The target is a DUF2513 domain-containing protein from Ignavibacteriota.

Target sequence: MKRDYDLIRFILIDVEADVDEWSDAVNQQAKAEYDVINGHVELLVDHGELKYPTDNKGQYDVLIDGTWIPSLCKLTMEGHDLLGNIRNPSIFKKIKQKVENIGGQVSLEIFKTVAAETFKSAVGIS

Starting nanobody (the binder), numbered sequentially along the chain: QVQLQESGGGLVQAGGSLRLSCAVSGITVSTYVMYWYRQAPGKQRELVAIILKKGSTKYADSAKGRFTISRDNTKNTVYLQMDNLKPEDTAVYYCNAATPDGSYWGQGTQVTVSS

In silico complex, binder last:
Amino acid sequence: MKRDYDLIRFILIDVEADVDEWSDAVNQQAKAEYDVINGHVELLVDHGELKYPTDNKGQYDVLIDGTWIPSLCKLTMEGHDLLGNIRNPSIFKKIKQKVENIGGQVSLEIFKTVAAETFKSAVGIS
Amino acid sequence: QVQLQESGGGLVQAGGSLRLSCAVSGITVSTYVMYWYRQAPGKQRELVAIILKKGSTKYADSAKGRFTISRDNTKNTVYLQMDNLKPEDTAVYYCNAATPDGSYWGQGTQVTVSS
Repeated sequence: MKRDYDLIRFILIDVEADVDEWSDAVNQQAKAEYDVINGHVELLVDHGELKYPTDNKGQYDVLIDGTWIPSLCKLTMEGHDLLGNIRNPSIFKKIKQKVENIGGQVSLEIFKTVAAETFKSAVGIS
Repeated sequence: QVQLQESGGGLVQAGGSLRLSCAVSGITVSTYVMYWYRQAPGKQRELVAIILKKGSTKYADSAKGRFTISRDNTKNTVYLQMDNLKPEDTAVYYCNAATPDGSYWGQGTQVTVSS
């Protein structure tokens, strides 16, 4: 799955807001393709930015059609830290440009590193 | 202590109606995703209806147009209104409250629909 860091930003914002349904920003970015949304949510849960309940078999408690419910997502400390670094649109634009200069498709770990460094530089922390 | 207590089940003729209640204590229902599930003998537990924290609802295909989930926050109670009941609706119905950290289950209430 190709990673869409705009979509990741919108998903984190929606989870922080505890929405019942994914926002227009999420749906518009994913072109209302639920497999794209669901794949990005699963990525974030697997990597530890989000938490989601599991059933008694240890599988994610998603709907039968594979739908992840936004209000069952919770930002972890790692998720809050990432969102804090990418929330500001001007800083996020700089982060995306740096990622594009590396080749455009970086791991989430590299993206988080670039985001943290760019945020620190933008707010004058060195 | 968190407790979910289902009631309102029973025997009903096909085409009839029942209203299930899930009385909840120890948590506030509006801060949880609330579910109704059912399980017929020899079958897997299946989702029937969902009411989300802000009141949005979702239904399994088998329930759409016949069943209505609702919530009364002042009574801390979730309901399932079941209309036009069919013999295939015969099952034990369970209430469930979910959070990112886990879930709570009721003991179930039997619904039997005779033809």

All structures and binding effects here are computed predictions, not measurements.

## Design 1: positions 54 and 98

Two binder residues change: lysine 54 to tyrosine in CDR2 and alanine 98 to methionine in CDR3. Lys54 hydrogen-bonds to target Asp18 and Asp20, while Ala98 grazes target Leu72. So here's the deal: this variant is predicted to bind far worse. No reliable pose emerges. Losing a positive charge beside acidic residues may hurt, though either change could be responsible.

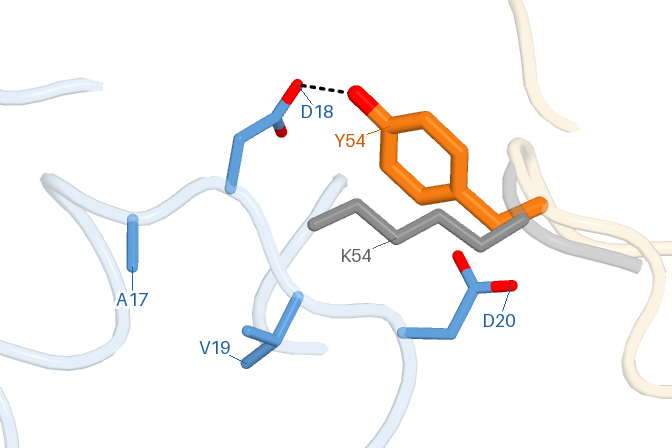
Lysine 54 to tyrosine near target Asp18 and Asp20, with the old side chain gray, the new one orange and target residues blue. Here and below, any dashes link polar atoms that lie close in one sampled model; some don't hold up in repeat predictions, and the text doesn't count them.

## Design 2: positions 33 and 101

Next come valine 33 to leucine in CDR1 and aspartate 101 to arginine in CDR3. Val33 rests on target Leu72, and Asp101 forms salt bridges with target Lys51 and Lys74. These changes strongly disfavor predicted binding. The pose is uncertain, but arginine may be repelled by those lysines.

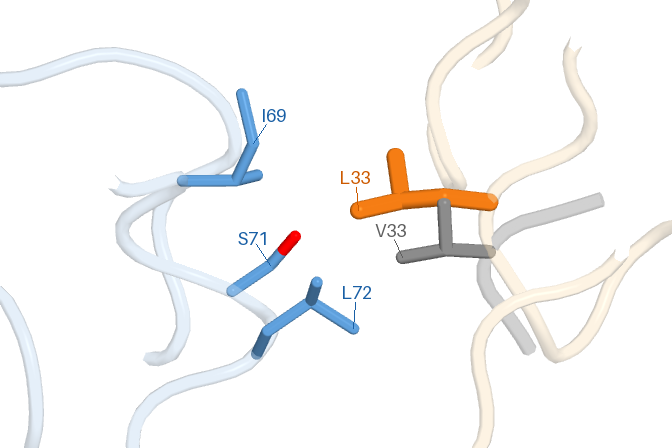
Valine 33 to leucine, with target Ile69, Ser71 and Leu72.

## Design 3: position 56

The only change is serine 56 to aspartate in CDR2. Ser56 hydrogen-bonds to target Asp20 through both backbone and side chain. Aspartate is predicted to be highly unfavorable. No dependable pose is found, and repulsion from target Asp20 and Glu21 is a likely cause.

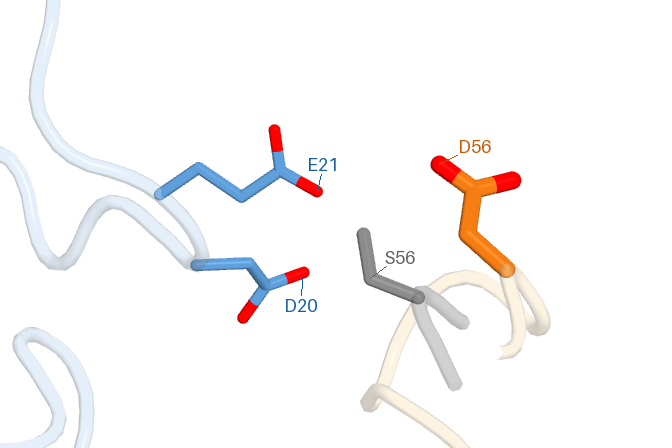
Serine 56 to aspartate, beside target Asp20 and Glu21.

## Design 4: position 56

Changing serine 56 to lysine puts a positive charge in place of the hydroxyl bonded to target Asp20. Predicted affinity is compromised. The pose is unresolved, but complementary charge is apparently not enough, perhaps because lysine is too long here.

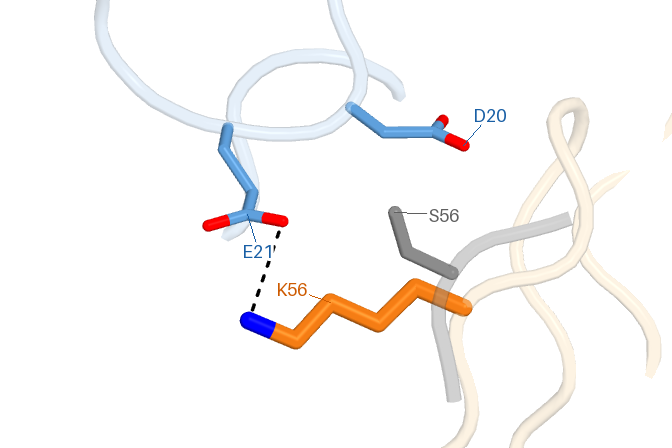
Serine 56 to lysine, beside target Asp20 and Glu21.

## Design 5: positions 50, 52, 56 and 100

This design combines isoleucine 50 to valine, leucine 52 to tyrosine, serine 56 to asparagine and proline 100 to glycine. On the target, Ile50 touches Leu63, Leu52 touches Asp20 and Ile69, Ser56 bonds to Asp20, and Pro100 meets Leu72 and Lys74. The variant is expected to bind far worse. It has no trustworthy pose. Valine and glycine remove packing surface, and glycine may loosen CDR3, but no single change can be blamed.

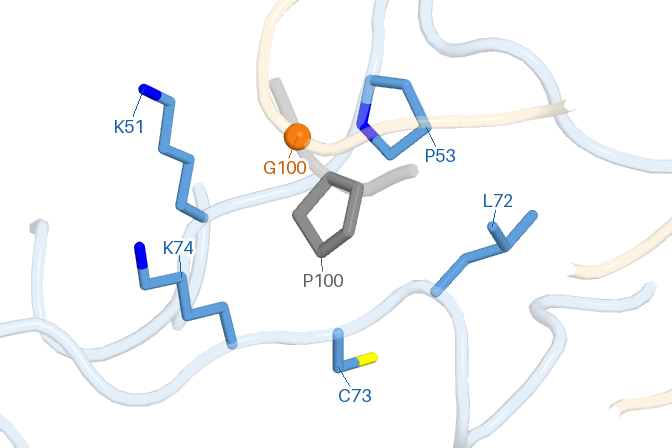
Proline 100 to glycine, laid onto the earlier design's pose, near target Leu72 and Lys74.

## Design 6: positions 56 and 99

Serine 56 to aspartate, beside target Asp20, is paired with threonine 99 to valine in CDR3. Thr99 only brushes target Pro53 and Leu72. The pair strongly disfavors modelled binding. The pose is unclear, and Asp56 alone could account for the loss.

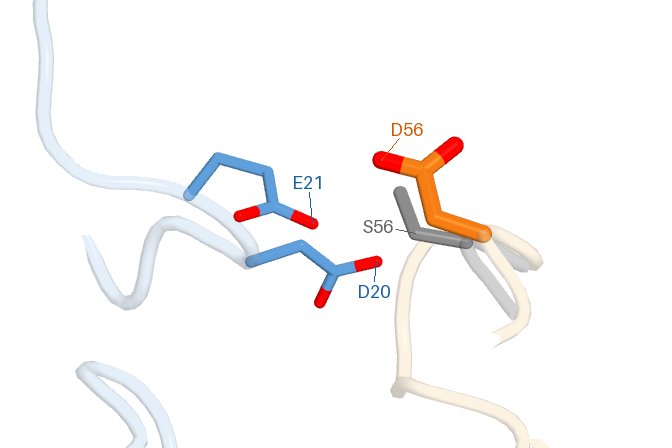
Serine 56 to aspartate, laid onto the earlier design's pose, with target Asp20 and Glu21.

## Design 7: positions 35, 52, 53 and 101

The changes are tyrosine 35 to aspartate in CDR1, leucine 52 to glutamine, lysine 53 to arginine and aspartate 101 to leucine. Tyr35 grazes target Ile69 and Leu72, and Leu52 meets target Asp20 and Ile69. Lys53 pairs with target Asp18, and Asp101 with target Lys51 and Lys74. The set is predicted to be very unfavorable. No convincing pose results, possibly because polar groups now face a hydrophobic patch while the lysines lose their partner.

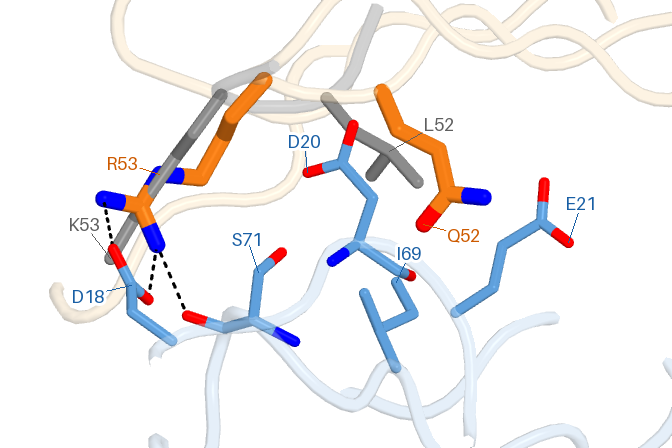
Lysine 53 to arginine and leucine 52 to glutamine, near target Asp18, Asp20 and Ile69.

## Design 8: position 35

Changing tyrosine 35 to serine removes a ring that lightly touches target Ile69 and Leu72. Predicted affinity improves, making this the current lead.

Ser35 has no lasting target contact, but its neighbors rearrange. Binder Tyr37 gains a hydrogen bond to target Asp61, and Pro100 reaches target Cys73. Meanwhile Leu52 leaves target Ile69, and hydrogen bonds from Lys53 to target Ser71 and from Gly55 to target Asp20 disappear. Tyrosine may have fitted awkwardly, though these mixed shifts do not clearly explain the gain.

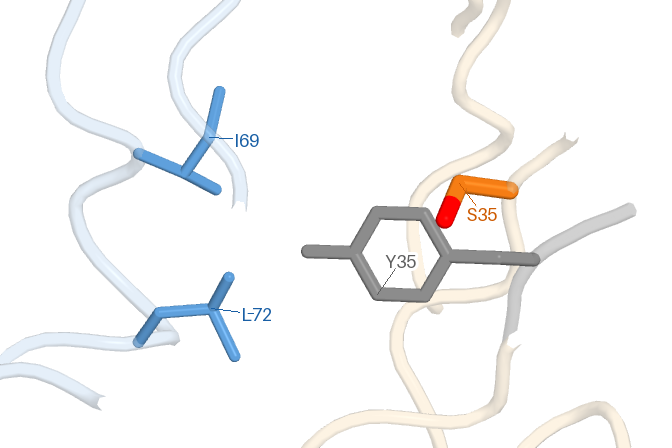
Tyrosine 35 to serine, with target Ile69 and Leu72.

## Design 9: positions 50, 56, 59 and 100

The current lead receives isoleucine 50 to phenylalanine, serine 56 to tyrosine, tyrosine 59 to methionine and proline 100 to glutamine. In this lead, Ile50 contacts target Ile64, Ser56 bonds to target Glu21, Tyr59 skims target Ile64 and Asp65, and Pro100 covers target Leu72 through Lys74. The model expects far worse binding.

Phe50 adds contact with target Ile69, but Tyr56 merely leans on Glu21 and Gln100 loses Cys73. Binder Tyr37, Lys58 and Asp101 also lose bonds to target Asp61, Glu21 and Lys51, respectively. The extra packing seems a poor trade for these polar interactions.

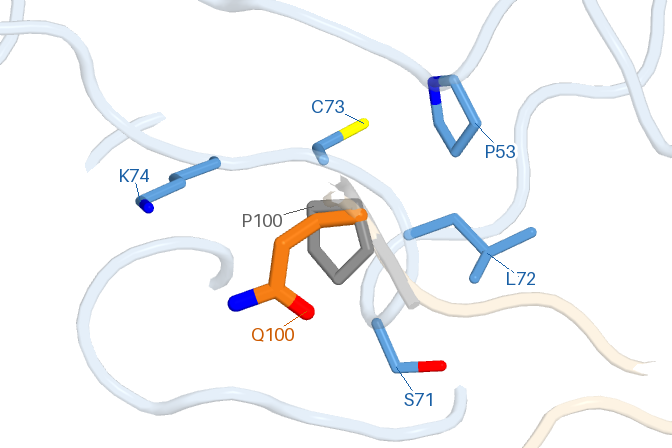
Proline 100 to glutamine, near target Leu72, Cys73 and Lys74.

## Design 10: positions 100 and 102

Within CDR3, the changes are proline 100 to leucine and glycine 102 to leucine. Pro100 lies against target Leu72 through Lys74, and Gly102 grazes target Pro53. Together they disfavor predicted binding.

Leu100 keeps Lys74 but shifts toward target Lys51, Tyr52 and Pro53, while Leu102 finds no stable partner. Some CDR2 contacts return, yet Asp101 loses its salt bridges and Tyr37 its hydrogen bond. Proline and glycine may help shape the loop that positions Asp101.

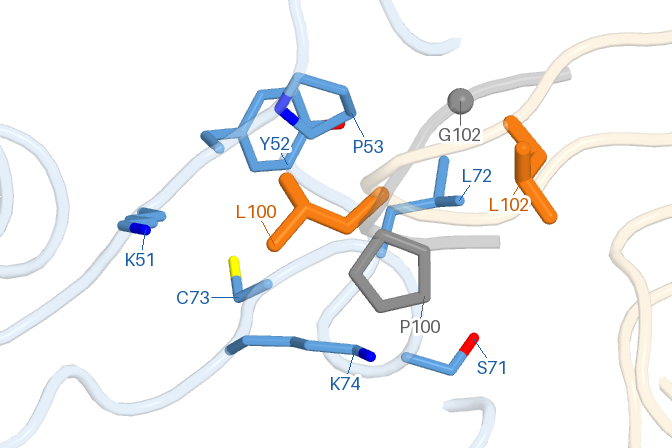
Proline 100 to leucine and glycine 102 to leucine, near target Lys51, Pro53, Leu72 and Lys74.

## Design 11: position 56

Serine 56 to asparagine is tested alone, where serine hydrogen-bonds to target Glu21. It is predicted to be roughly neutral, and the current lead stays. Asn56 keeps that bond, suggesting that another compact, uncharged residue can serve.

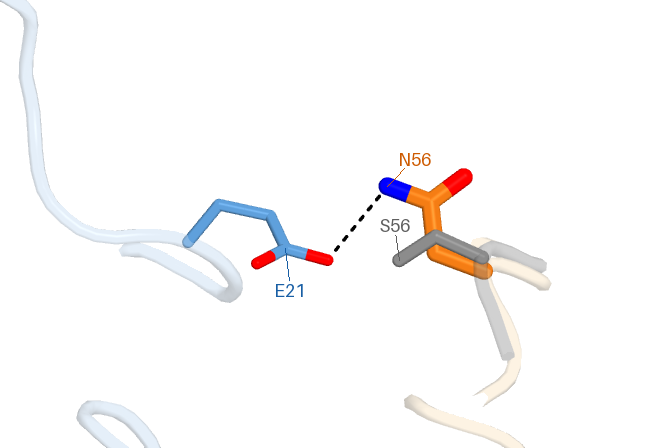
Serine 56 to asparagine, with target Glu21.

## Design 12: positions 52 and 103

Leucine 52 to tryptophan accompanies serine 103 to aspartate in CDR3. Leu52 rests against target Asp20, and Ser103 brushes target Asp61. Computed affinity is severely compromised. With no reliable pose, crowding by tryptophan and repulsion between the aspartates both remain plausible.

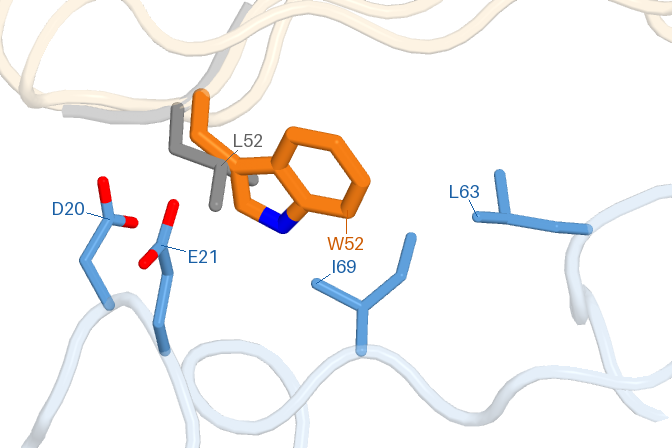
Leucine 52 to tryptophan, near target Asp20, Leu63 and Ile69.

## Design 13: positions 53 and 101

Here the changes are lysine 53 to asparagine and aspartate 101 to tryptophan. Lys53 forms a salt bridge with target Asp18 and touches Asp20 and Ser71, while Asp101 pairs with target Lys51 and Lys74. This variant is predicted to bind far worse. Its pose is undetermined, and neither replacement has the charge those salt bridges require.

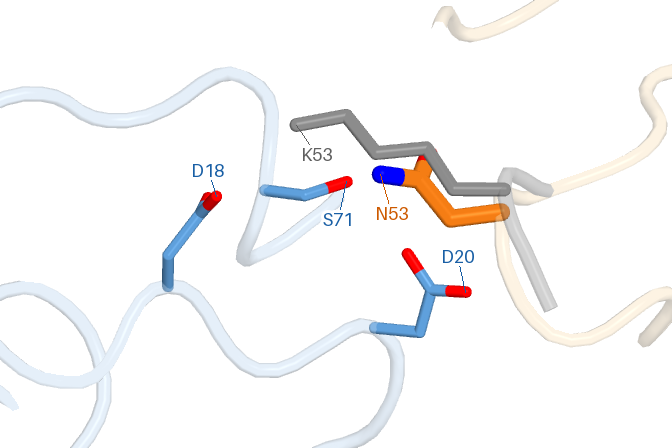
Lysine 53 to asparagine, laid onto the earlier design's pose, with target Asp18, Asp20 and Ser71.

## Design 14: position 99

Threonine 99 to alanine trims a residue that skims target Pro53 and Leu72. The change has little influence on predicted binding and is not kept. Ala99 makes the same faint contacts, so the threonine side chain probably contributes little.

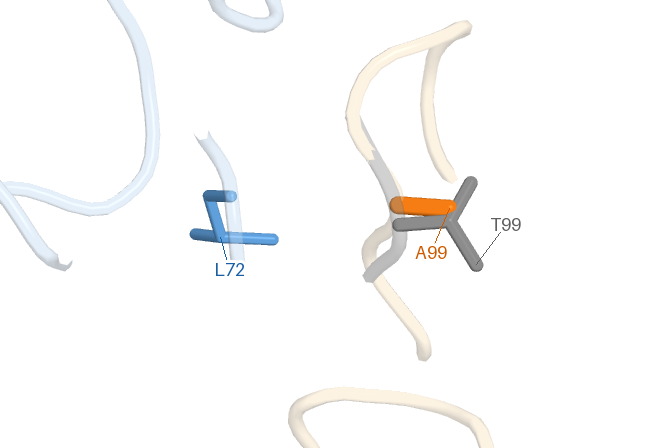
Threonine 99 to alanine, with target Leu72.

## Design 15: positions 53 and 56

Lysine 53 to arginine joins serine 56 to glutamate. Lys53 pairs with target Asp18, and Ser56 bonds to target Glu21. The combination is computed to be highly unfavorable. No clear pose emerges. Glutamate may be repelled as aspartate seemed to be, leaving arginine's own effect unknown.

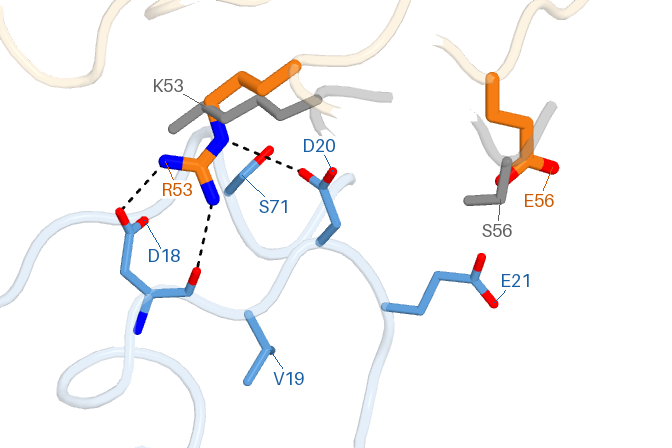
Lysine 53 to arginine and serine 56 to glutamate, near target Asp18, Asp20 and Glu21.

## Design 16: positions 52 and 99

This design makes leucine 52 to phenylalanine and threonine 99 to asparagine. Leu52 touches target Asp20, while Thr99 grazes target Pro53 and Leu72. Predicted affinity improves, and both changes join Ser35 in the current lead.

Phe52 spans target Asp20 and Ile69, while Asn99 stays peripheral. Binder Lys53, Lys54 and Gly55 gain hydrogen bonds to target Ser71, Ala17 and Asp20, respectively. The Tyr37 bond goes, as do the salt bridges from Lys58 to target Glu21 and from Asp101 to target Lys74. The ring may seat CDR2 better, although neither change is isolated.

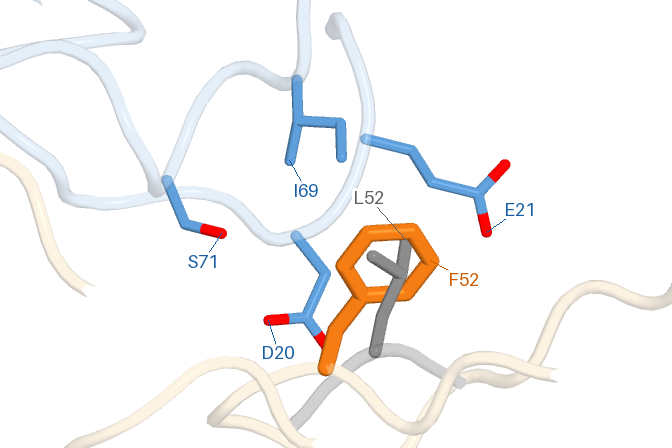
Leucine 52 to phenylalanine, near target Asp20 and Ile69.

## Design 17: position 52

Phenylalanine 52 to serine removes the ring lying against target Asp20 and Ile69. The prediction is far worse binding.

Ser52 hydrogen-bonds to Asp20, and binder Ile50 takes up contact with Ile69. However, Lys53 lets go of target Ser71 and Lys54 of target Ala17. This suggests that hydrophobic bulk at 52 supports the surrounding loop in a way a new hydrogen bond cannot.

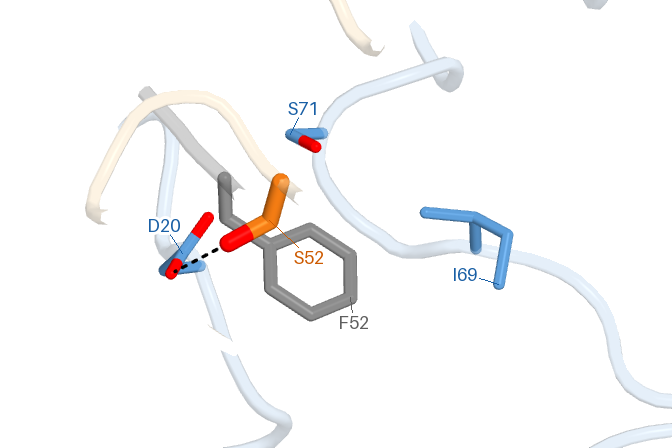
Phenylalanine 52 to serine, with target Asp20, Ile69 and Ser71.

## Design 18: positions 35, 56, 98 and 103

The changes are serine 35 to phenylalanine, serine 56 to alanine, alanine 98 to threonine and serine 103 to alanine. In the current lead, Ser35 and Ser103 have no steady partners, Ser56 bonds to target Asp20, and Ala98 brushes target Leu72. Together the changes favor predicted binding, and all are kept.

Phe35 reaches target Ile69, and Thr98 settles against target Pro53 and Leu72. Ala56 gives up the side-chain bond to Asp20 but keeps the backbone one, while Ala103 makes no steady contact. Fuller hydrophobic packing is a plausible explanation, but the credit belongs to the set.

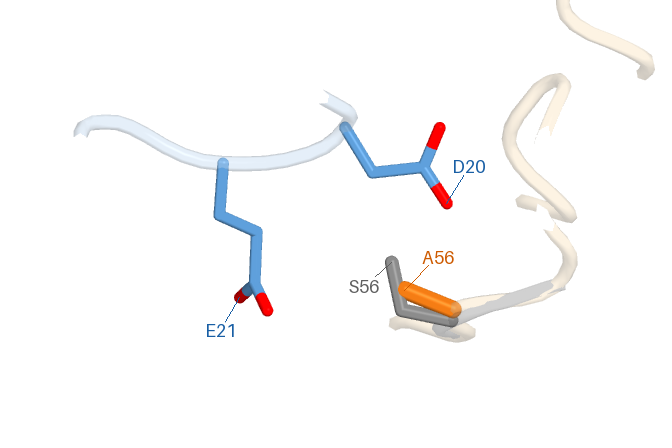
Serine 56 to alanine, beside target Asp20 and Glu21.

## What this target wants

Design 18 is the best overall, with a confidently modelled interface and far better predicted binding than the start. It carries Phe35, Phe52, Ala56, Thr98, Asn99 and Ala103.

Final sequence: QVQLQESGGGLVQAGGSLRLSCAVSGITVSTYVMFWYRQAPGKQRELVAIIFKKGATKYADSAKGRFTISRDNTKNTVYLQMDNLKPEDTAVYYCNATNPDGAYWGQGTQVTVSS

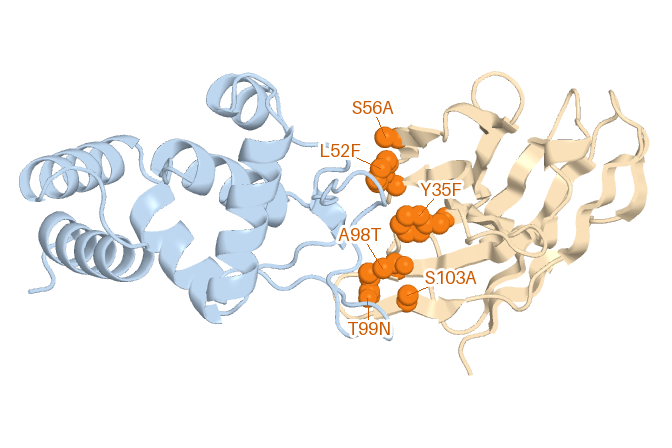
The final complex, with the target pale blue, the binder pale orange and side chains that differ from the start as orange spheres.

The predictions favor a CDR2 whose backbone, from 53 to 56, hydrogen-bonds to target Asp20, with Lys53 paired to Asp18 and Lys54 bonded to Ala17. Position 56 suits a small, uncharged residue.

They also favor covering the target's hydrophobic surface: binder Phe35 and Phe52 on Ile69, Ile50 on Leu63, and Val33, Thr98 and Pro100 on Leu72. Fit seems to matter more than size at 35, since serine beats tyrosine there, yet phenylalanine appears in the best design. Binder Asp101 supplies a negative charge for target Lys51, while position 99 appears tolerant.

The clearest things to avoid, by these predictions, are a charge at 56, especially a negative one, and shrinking 52 to serine. Designs with tyrosine, tryptophan or glutamine at 52, or replacing Lys53, Pro100 or Asp101, also fare worse, though always alongside other changes.